# Fitting a helical minibinder to a DUF1330 protein

How does a binder cover a greasy surface that has polar groups scattered through it? This site on a DUF1330 domain-containing protein from Aquidulcibacter sp. mixes hydrophobic strand residues with charged side chains and loops offering backbone hydrogen bonds. A 65-residue minibinder meets it with two helices. All structures here are computed, so read every effect on binding as a prediction.

Target sequence: MFQQSFRADQAVLVLVEVLDVLDSETMRDYVAAIAPQMAEVGARNLTSGWHLHQGTTEAINMVVSYWPTAQTYLDWQASAAYRPWAEKRMRAARIRTHFLPVIEAAFAS

Starting binder: MERERLKIILAENEEILEIVYSLFDAYSSIGGKSERDKYHLELLKFAEKIFAGRIEKLEKEIEAN

Predicted structure:
């Protein structure tokens, strides 16, 4: 897997493809648990109003979050607060993560 | 109540799609695109398909409720 290269001081969207949900209750708990952690660091879950549910469609197949810097995301990923939830998420769903630098439209083209 | 929840989710997905279009325009405007720029454009096309499709499904669900 190619590791994306990005500047640590650049804002990023983190796009998470949800390929399969193996344990929807754990995923529901995961989303609820990480919401305040993200808020503390200025991140926003742009799909926060909904998570995969037995009673809803399996159609939420991408979760998007905004991070004020790539370093903010990296620090959170390495944090003690997140780590046990990362382990739970890994068992509860199959995902693929993409990074998309937030750039401004103002280039010579 | 279910209708109102669906409308909140719809608004979230519409906001995401607006961001996707804005970034697609930005990446499309880059002169001399690198391989990384091309990857980001393909990712944005993929995201557009997902969120446009989800919006369509949500609109149908709202009409049904």
């Amino acid at each position: 897997m190619f590791q994306q290269s990005f500047r640590a001081d650049q804002a990023v969207l983190v796009l998470v493809e949800v390929l399969d949900v193996l344990d929807s209750e754990t995923m529901r708990d995961y989303v609820a648990a990480i919401a305040p952690q993200m808020a503390e660091v200025g991140a926003r879950n742009l799909t926060s109003g909904w998570h995969l549910h037995q009673g809803t469609t399996e159609a939420i197949n991408m979760v998007v979050s905004y991070w004020p810097t790539a370093q903010t995301y990296l620090d959170w990923q390495a944090s003690a607060a997140y780590r046990p939830w990362a382990e739970k998420r890994m068992r509860a769903a199959r995902i693929r993560t993409h990074f998309l630098p937030v750039i401004e439209a103002a280039f010579a083209s | 109540m279910e209708r109102e929840r669906l409308k909140i989710i719809l608004a979230e997905n519409e906001e995401i799609l607006e961001i996707v279009y804005s970034l697609f325009d930005a990446y499309s405007s880059i002169g001399g695109k690198s391989e990384r720029d091309k990857y980001h454009l393909e990712l944005l096309k993929f995201a557009e398909k997902i969120f446009a499709g989800r919006i369509e499904k949500l609109e149908k669900e709202i009409e049904a409720n």

Each mutant is built on the best design so far, called the baseline, and compared with it.

## Helix 2 and the target's strands

What happens with R36→S and H40→N, both in binder helix 2? The mutant is predicted to bind more tightly and becomes the baseline, carrying both edits forward. R36 has no steady partner, while S36 grazes target Q4 and S5. H40 rests on target L100 and P101, and the smaller N40 keeps only L100. Binder E12 and R54 also lose contacts, so the contacts do not explain the gain.

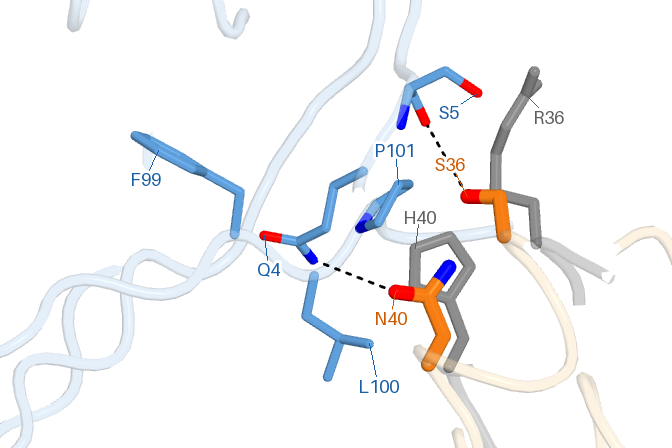
H40→N and R36→S near target Q4, S5, L100 and P101, with old side chains gray, new ones orange and target residues blue. Each close-up shows one of several predicted models, with close polar atoms joined by dashes; the text goes by what most predictions agree on, which may be fewer bonds.

How do L43→K and F46→H fare further along this helix? They are predicted to weaken binding greatly. L43 lies against target L15, H98 and L100; lysine keeps H98 and hydrogen-bonds to the F99 backbone, but leaves both leucines. F46 covers target E17 and M62; histidine bonds to E17 but leaves M62. The new polar bonds probably cannot repay the lost hydrophobic burial.

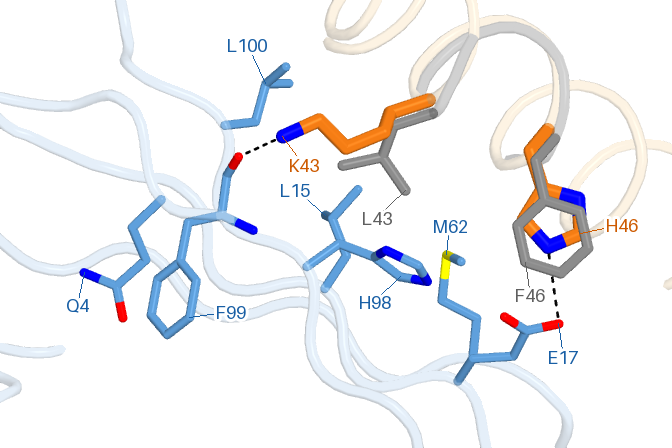
L43→K and F46→H with target L15, E17, M62, H98, F99 and L100.

Does G53→A, also in helix 2, matter? The prediction stays about level, and G53 remains. Alanine generally suits a helix better than glycine, but neither has a steady target contact here.

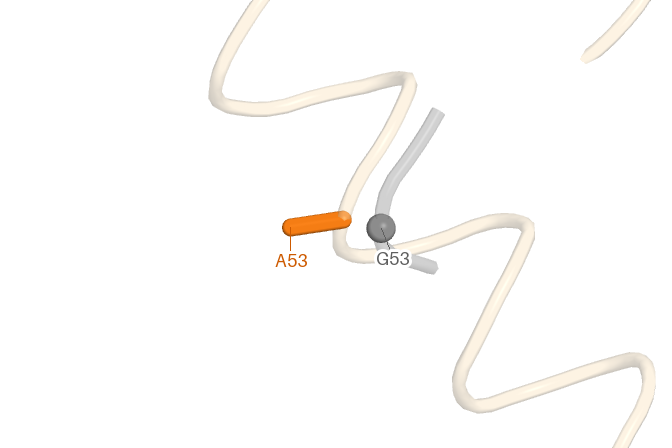
G53→A, with no target residue close enough to draw.

## Both helices across the site

What about I16→W in helix 1 with S36→L in helix 2? The modelled interaction gets much weaker. I16 sits on target L46 and T47, whereas tryptophan spreads across R44, L46, V64, S65 and Y66. L36 settles against target Q4, which serine only skims. Meanwhile binder E12 loses its bond to the target S48 backbone, and binder F51 loses target M62 and gains L46. The large ring may displace its neighbours, though neither edit is tested alone.

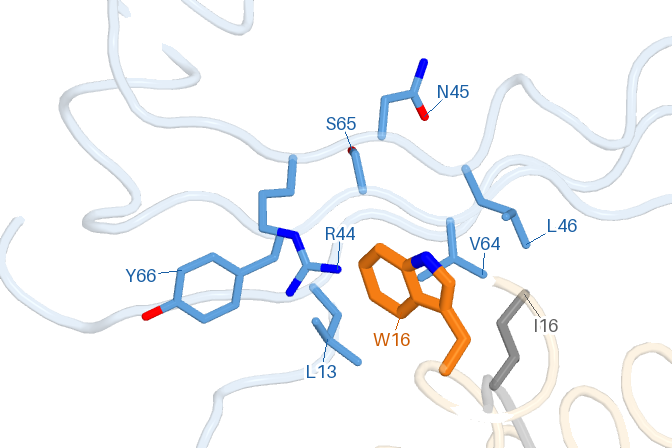
I16→W among target R44, L46, V64, S65 and Y66.

How does helix 1 respond to A26→V and Y27→W? This mutant comes out far behind in the prediction, with no reliable placement on the target. In the baseline, both residues touch target I103, and Y27 also covers L100 and hydrogen-bonds to the P101 backbone. Tryptophan lacks tyrosine's hydroxyl, and enlarging both neighbours may crowd this spot.

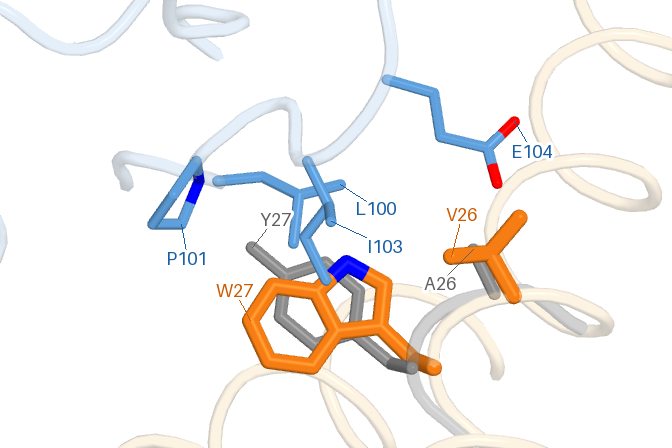
A26→V and Y27→W beside target L100, P101 and I103.

And S22→Q in helix 1 with F51→Y in helix 2? The pair underperforms badly in silico. S22 brushes target A105 and A106, and glutamine leans on A106. Y51 keeps phenylalanine's contacts with target M62 and V64 and adds a bond to the M62 backbone, while binder E12 loses its bond to the target S48 backbone. Accommodating the hydroxyl might shift the binder, but the contacts give no clear cause.

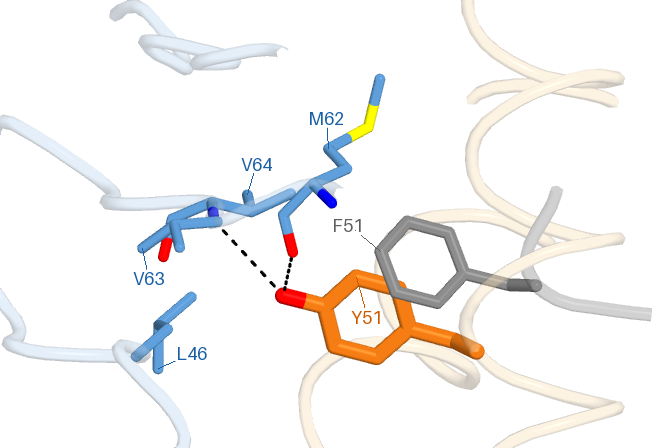
F51→Y against target L46, M62 and V64.

What if A26→V is paired with I50→R in helix 2? The mutant is predicted to bind more weakly. V26 touches target I103 just as alanine does. Arginine gives up isoleucine's contact with target M62 for a salt bridge to E17, plausibly a poor trade when water competes for both charges. Since V26 allows a defined complex here, W27 is the likelier disruptor in the earlier pair.

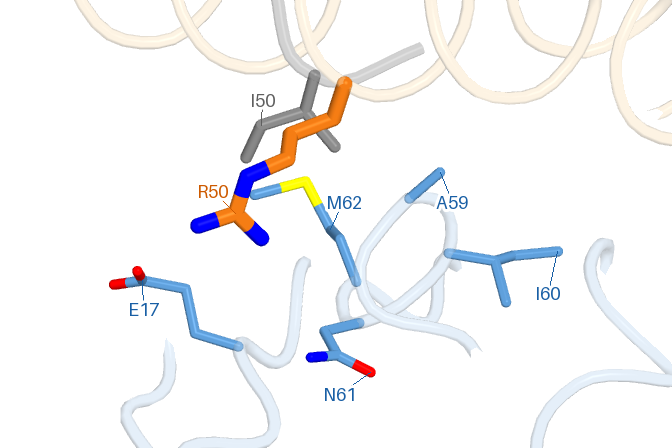
I50→R near target E17, I60 and M62.

What does L23→Q do in the middle of helix 1? It is predicted to strengthen binding, and Q23 joins the baseline. Leucine contacts target L13, L100 and V102. Glutamine leaves L13, keeps the other two, and both rests against I103 and hydrogen-bonds to its backbone. It probably suits this spot because its carbon stem still covers hydrophobic surface while its neutral amide finds a partner in the loop.

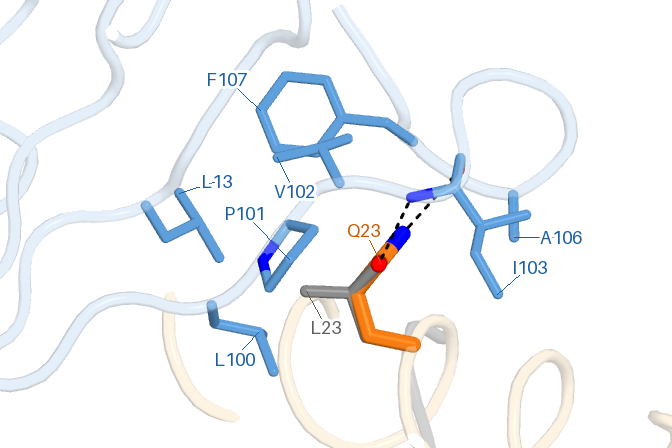
L23→Q with target L13, L100, V102 and I103.

## Helix 2 on either side of its contact with target M62

Does reversing a binder charge with K45→E have an effect? The mutant performs about the same in silico and is not kept. Neither side chain steadily engages the target, which probably makes the charge unimportant.

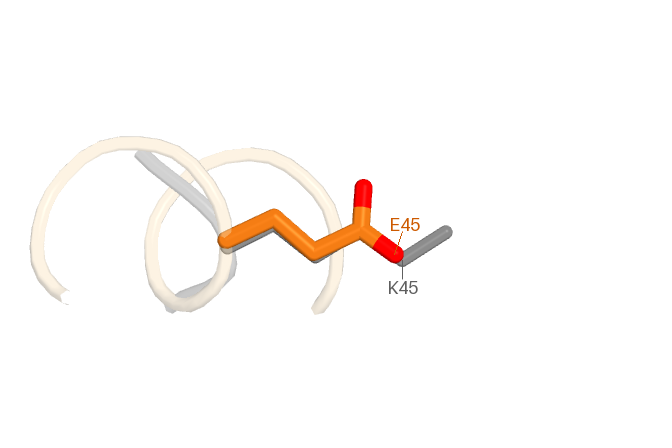
K45→E, with no target residue within drawing range.

What follows from shortening binder I50 with I50→V? Predicted binding is essentially unchanged, so isoleucine stays. Valine still touches target M62 and adds I60. Unlike arginine, it preserves a branched hydrophobic contact, which seems to matter more than exact length.

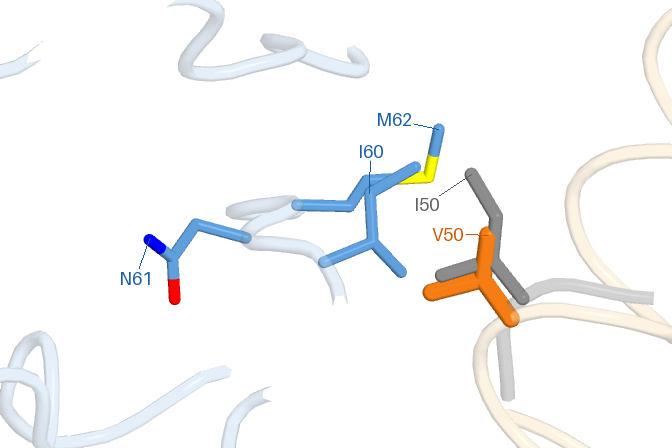
I50→V beside target I60, N61 and M62.

How about E56→K, further down helix 2? The modelled interaction is about as strong as before, and the baseline stands. Position 56 has no lasting partner with either charge. Binder E12 stops resting against target S48, without evident cost.

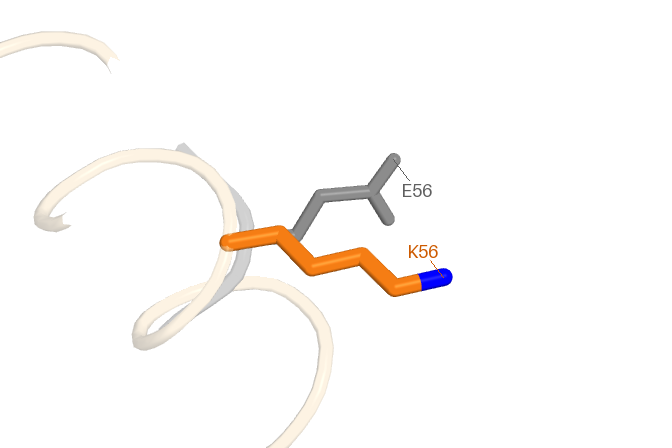
E56→K, with no target residue near enough to show.

## Helix 1 and the target's loops

What comes of E12→R and Q23→R together in helix 1? Binding is predicted to weaken sharply, and the model finds no trustworthy arrangement of the complex. In the baseline, E12 hydrogen-bonds to target S48, and Q23 fits among L100, V102 and I103. Reversing the first charge or pushing a new one into that hydrophobic patch could each be responsible.

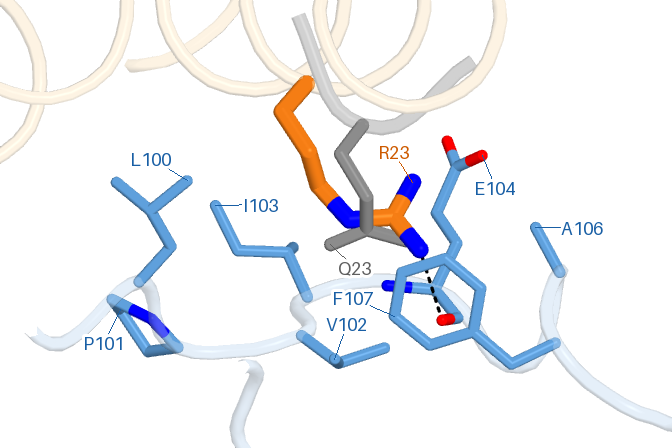
Q23→R by target L100, V102, I103 and F107.

What does I16→V change in the same helix? It comes out roughly even in the prediction and is not adopted. Valine holds target L46 but loses T47, which binder F51 picks up. A modest aliphatic side chain appears sufficient here.

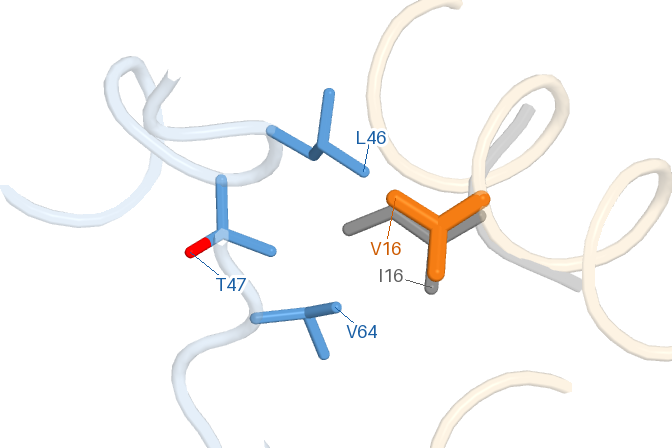
I16→V with target L46, T47 and V64.

How do I9→L in helix 1 and R54→G in helix 2 compare with the baseline? They leave predicted binding much as it is, and neither is kept. I9 touches target H51, while leucine only grazes S48. R54 rests on target I60, and glycine has no steady partner. These contacts therefore look peripheral.

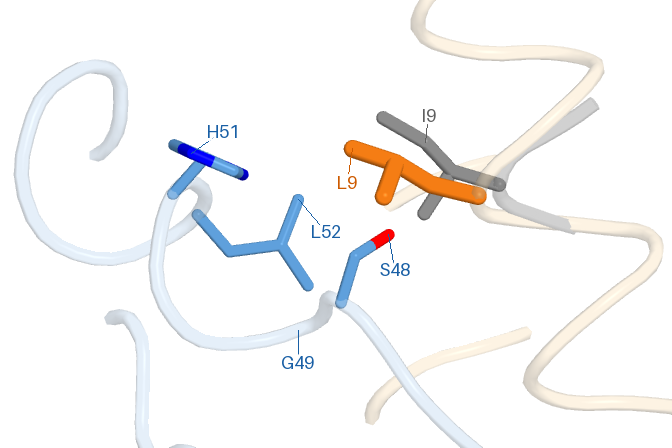
I9→L near target S48, G49 and H51.

And an aromatic ring at that helix 1 position, I9→F? Again the prediction hardly moves, and I9 stays. Phenylalanine exchanges target H51 for W50 and H53. This edge seems to accept several hydrophobic shapes without preferring one.

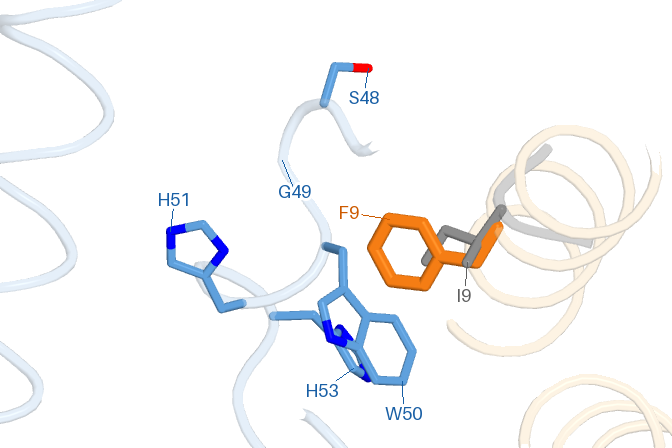
I9→F beside target W50, H51 and H53.

## Around target Q4 and L100

What is the effect of Y39→E in helix 2? The mutant roughly matches the baseline in silico and is set aside. Tyrosine leans on target Q4, while glutamate makes no steady contact, suggesting that the ring contributes little.

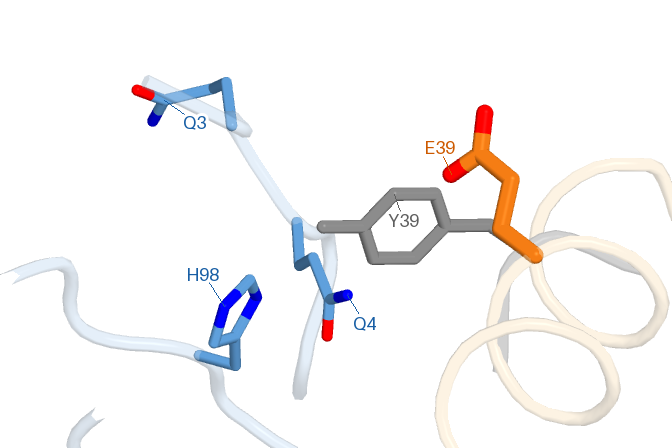
Y39→E near target Q3, Q4 and H98.

How does helix 2 take N40→R with L43→R? The mutant is predicted to bind far more weakly. N40 bonds to target Q4 and touches L100; arginine loses that bond but contacts Q4, L100 and P101 and bonds to the F99 backbone. R43 keeps target H98 and forms a salt bridge with E17, but abandons L15 and L100.

Binder Q23 and Y27 lose target L100 as well, and new contacts elsewhere, including a salt bridge from binder E15 to target R44, do not compensate. As with K43, a charge probably spoils the hydrophobic centre, though R40 may share the blame.

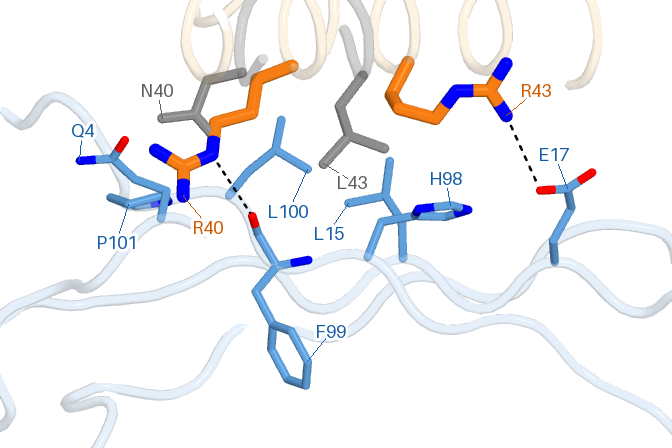
N40→R and L43→R with target Q4, L15, E17, F99 and L100.

What happens when S36→R restores the original residue in helix 2? The modelled interaction stays about the same, and serine remains. Arginine hydrogen-bonds to the side chain and backbone of target S5, which serine merely brushes, but such bonds may be worth little at an exposed edge. This suggests that H40→N supplies the first mutant's gain, although the baseline has since acquired Q23.

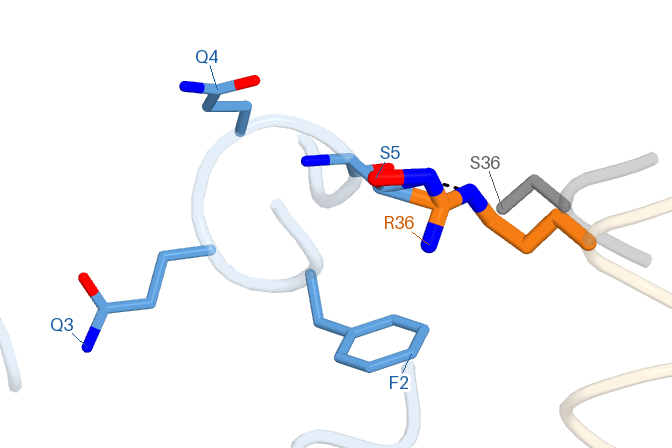
S36→R beside target F2, Q4 and S5.

What about E12→D with Q23→R in helix 1? The mutant falls far behind in the prediction and has no dependable bound position. Aspartate keeps the negative charge, though it may be too short for glutamate's bond to target S48. R23, replacing the glutamine bonded to the target I103 backbone, is shared with the earlier E12→R mutant. That makes it the main suspect, but it is never tested alone.

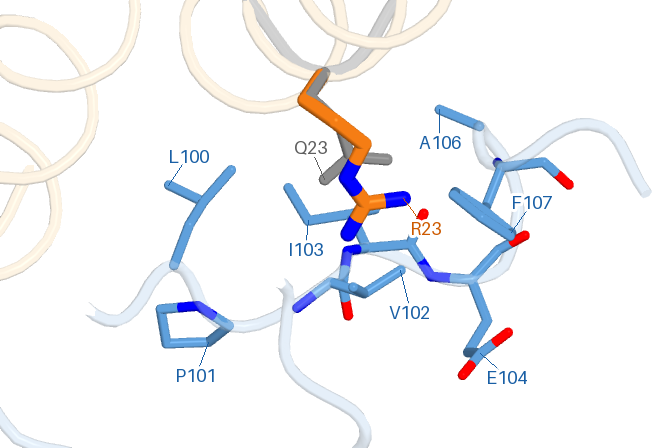
Q23→R near target L100, V102 and I103, with the mutant laid onto the earlier design's pose.

## The interface as a whole

The best design carries L23→Q, R36→S and H40→N. It outperforms the start in silico and has a confidently modelled interface.

Final binder: MERERLKIILAENEEILEIVYSQFDAYSSIGGKSESDKYNLELLKFAEKIFAGRIEKLEKEIEAN

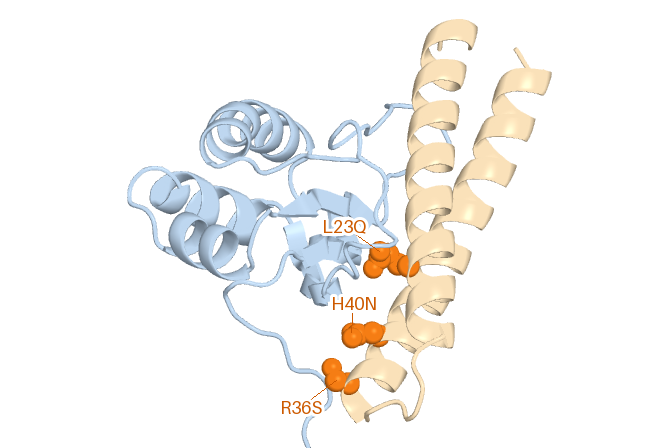
The final complex, with the target pale blue, the binder pale orange and side chains that differ from the start as orange spheres.

The predictions favor a hydrophobic centre: binder L43 and L44 at target L100, with L43 also covering L15, and binder F46, I50 and F51 around target M62. Binder positions 16 and 50 accept isoleucine or valine. Along the target's P101–I103 stretch, they favor binder Y27 and Q23, which combine packing with backbone hydrogen bonds, beside a small A26. They also favor neutral asparagine at binder 40 and keeping E12 by target S48. Binder positions 9, 36, 39, 45, 53, 54 and 56 tolerate the changes tried.

The predictions argue against charges at binder 23, 43 and 50, tryptophan at 16 or 27, histidine at 46 and tyrosine at 51, although each of these warnings comes from paired edits. Above all, they favor a new hydrogen bond when the hydrophobic packing around it largely survives.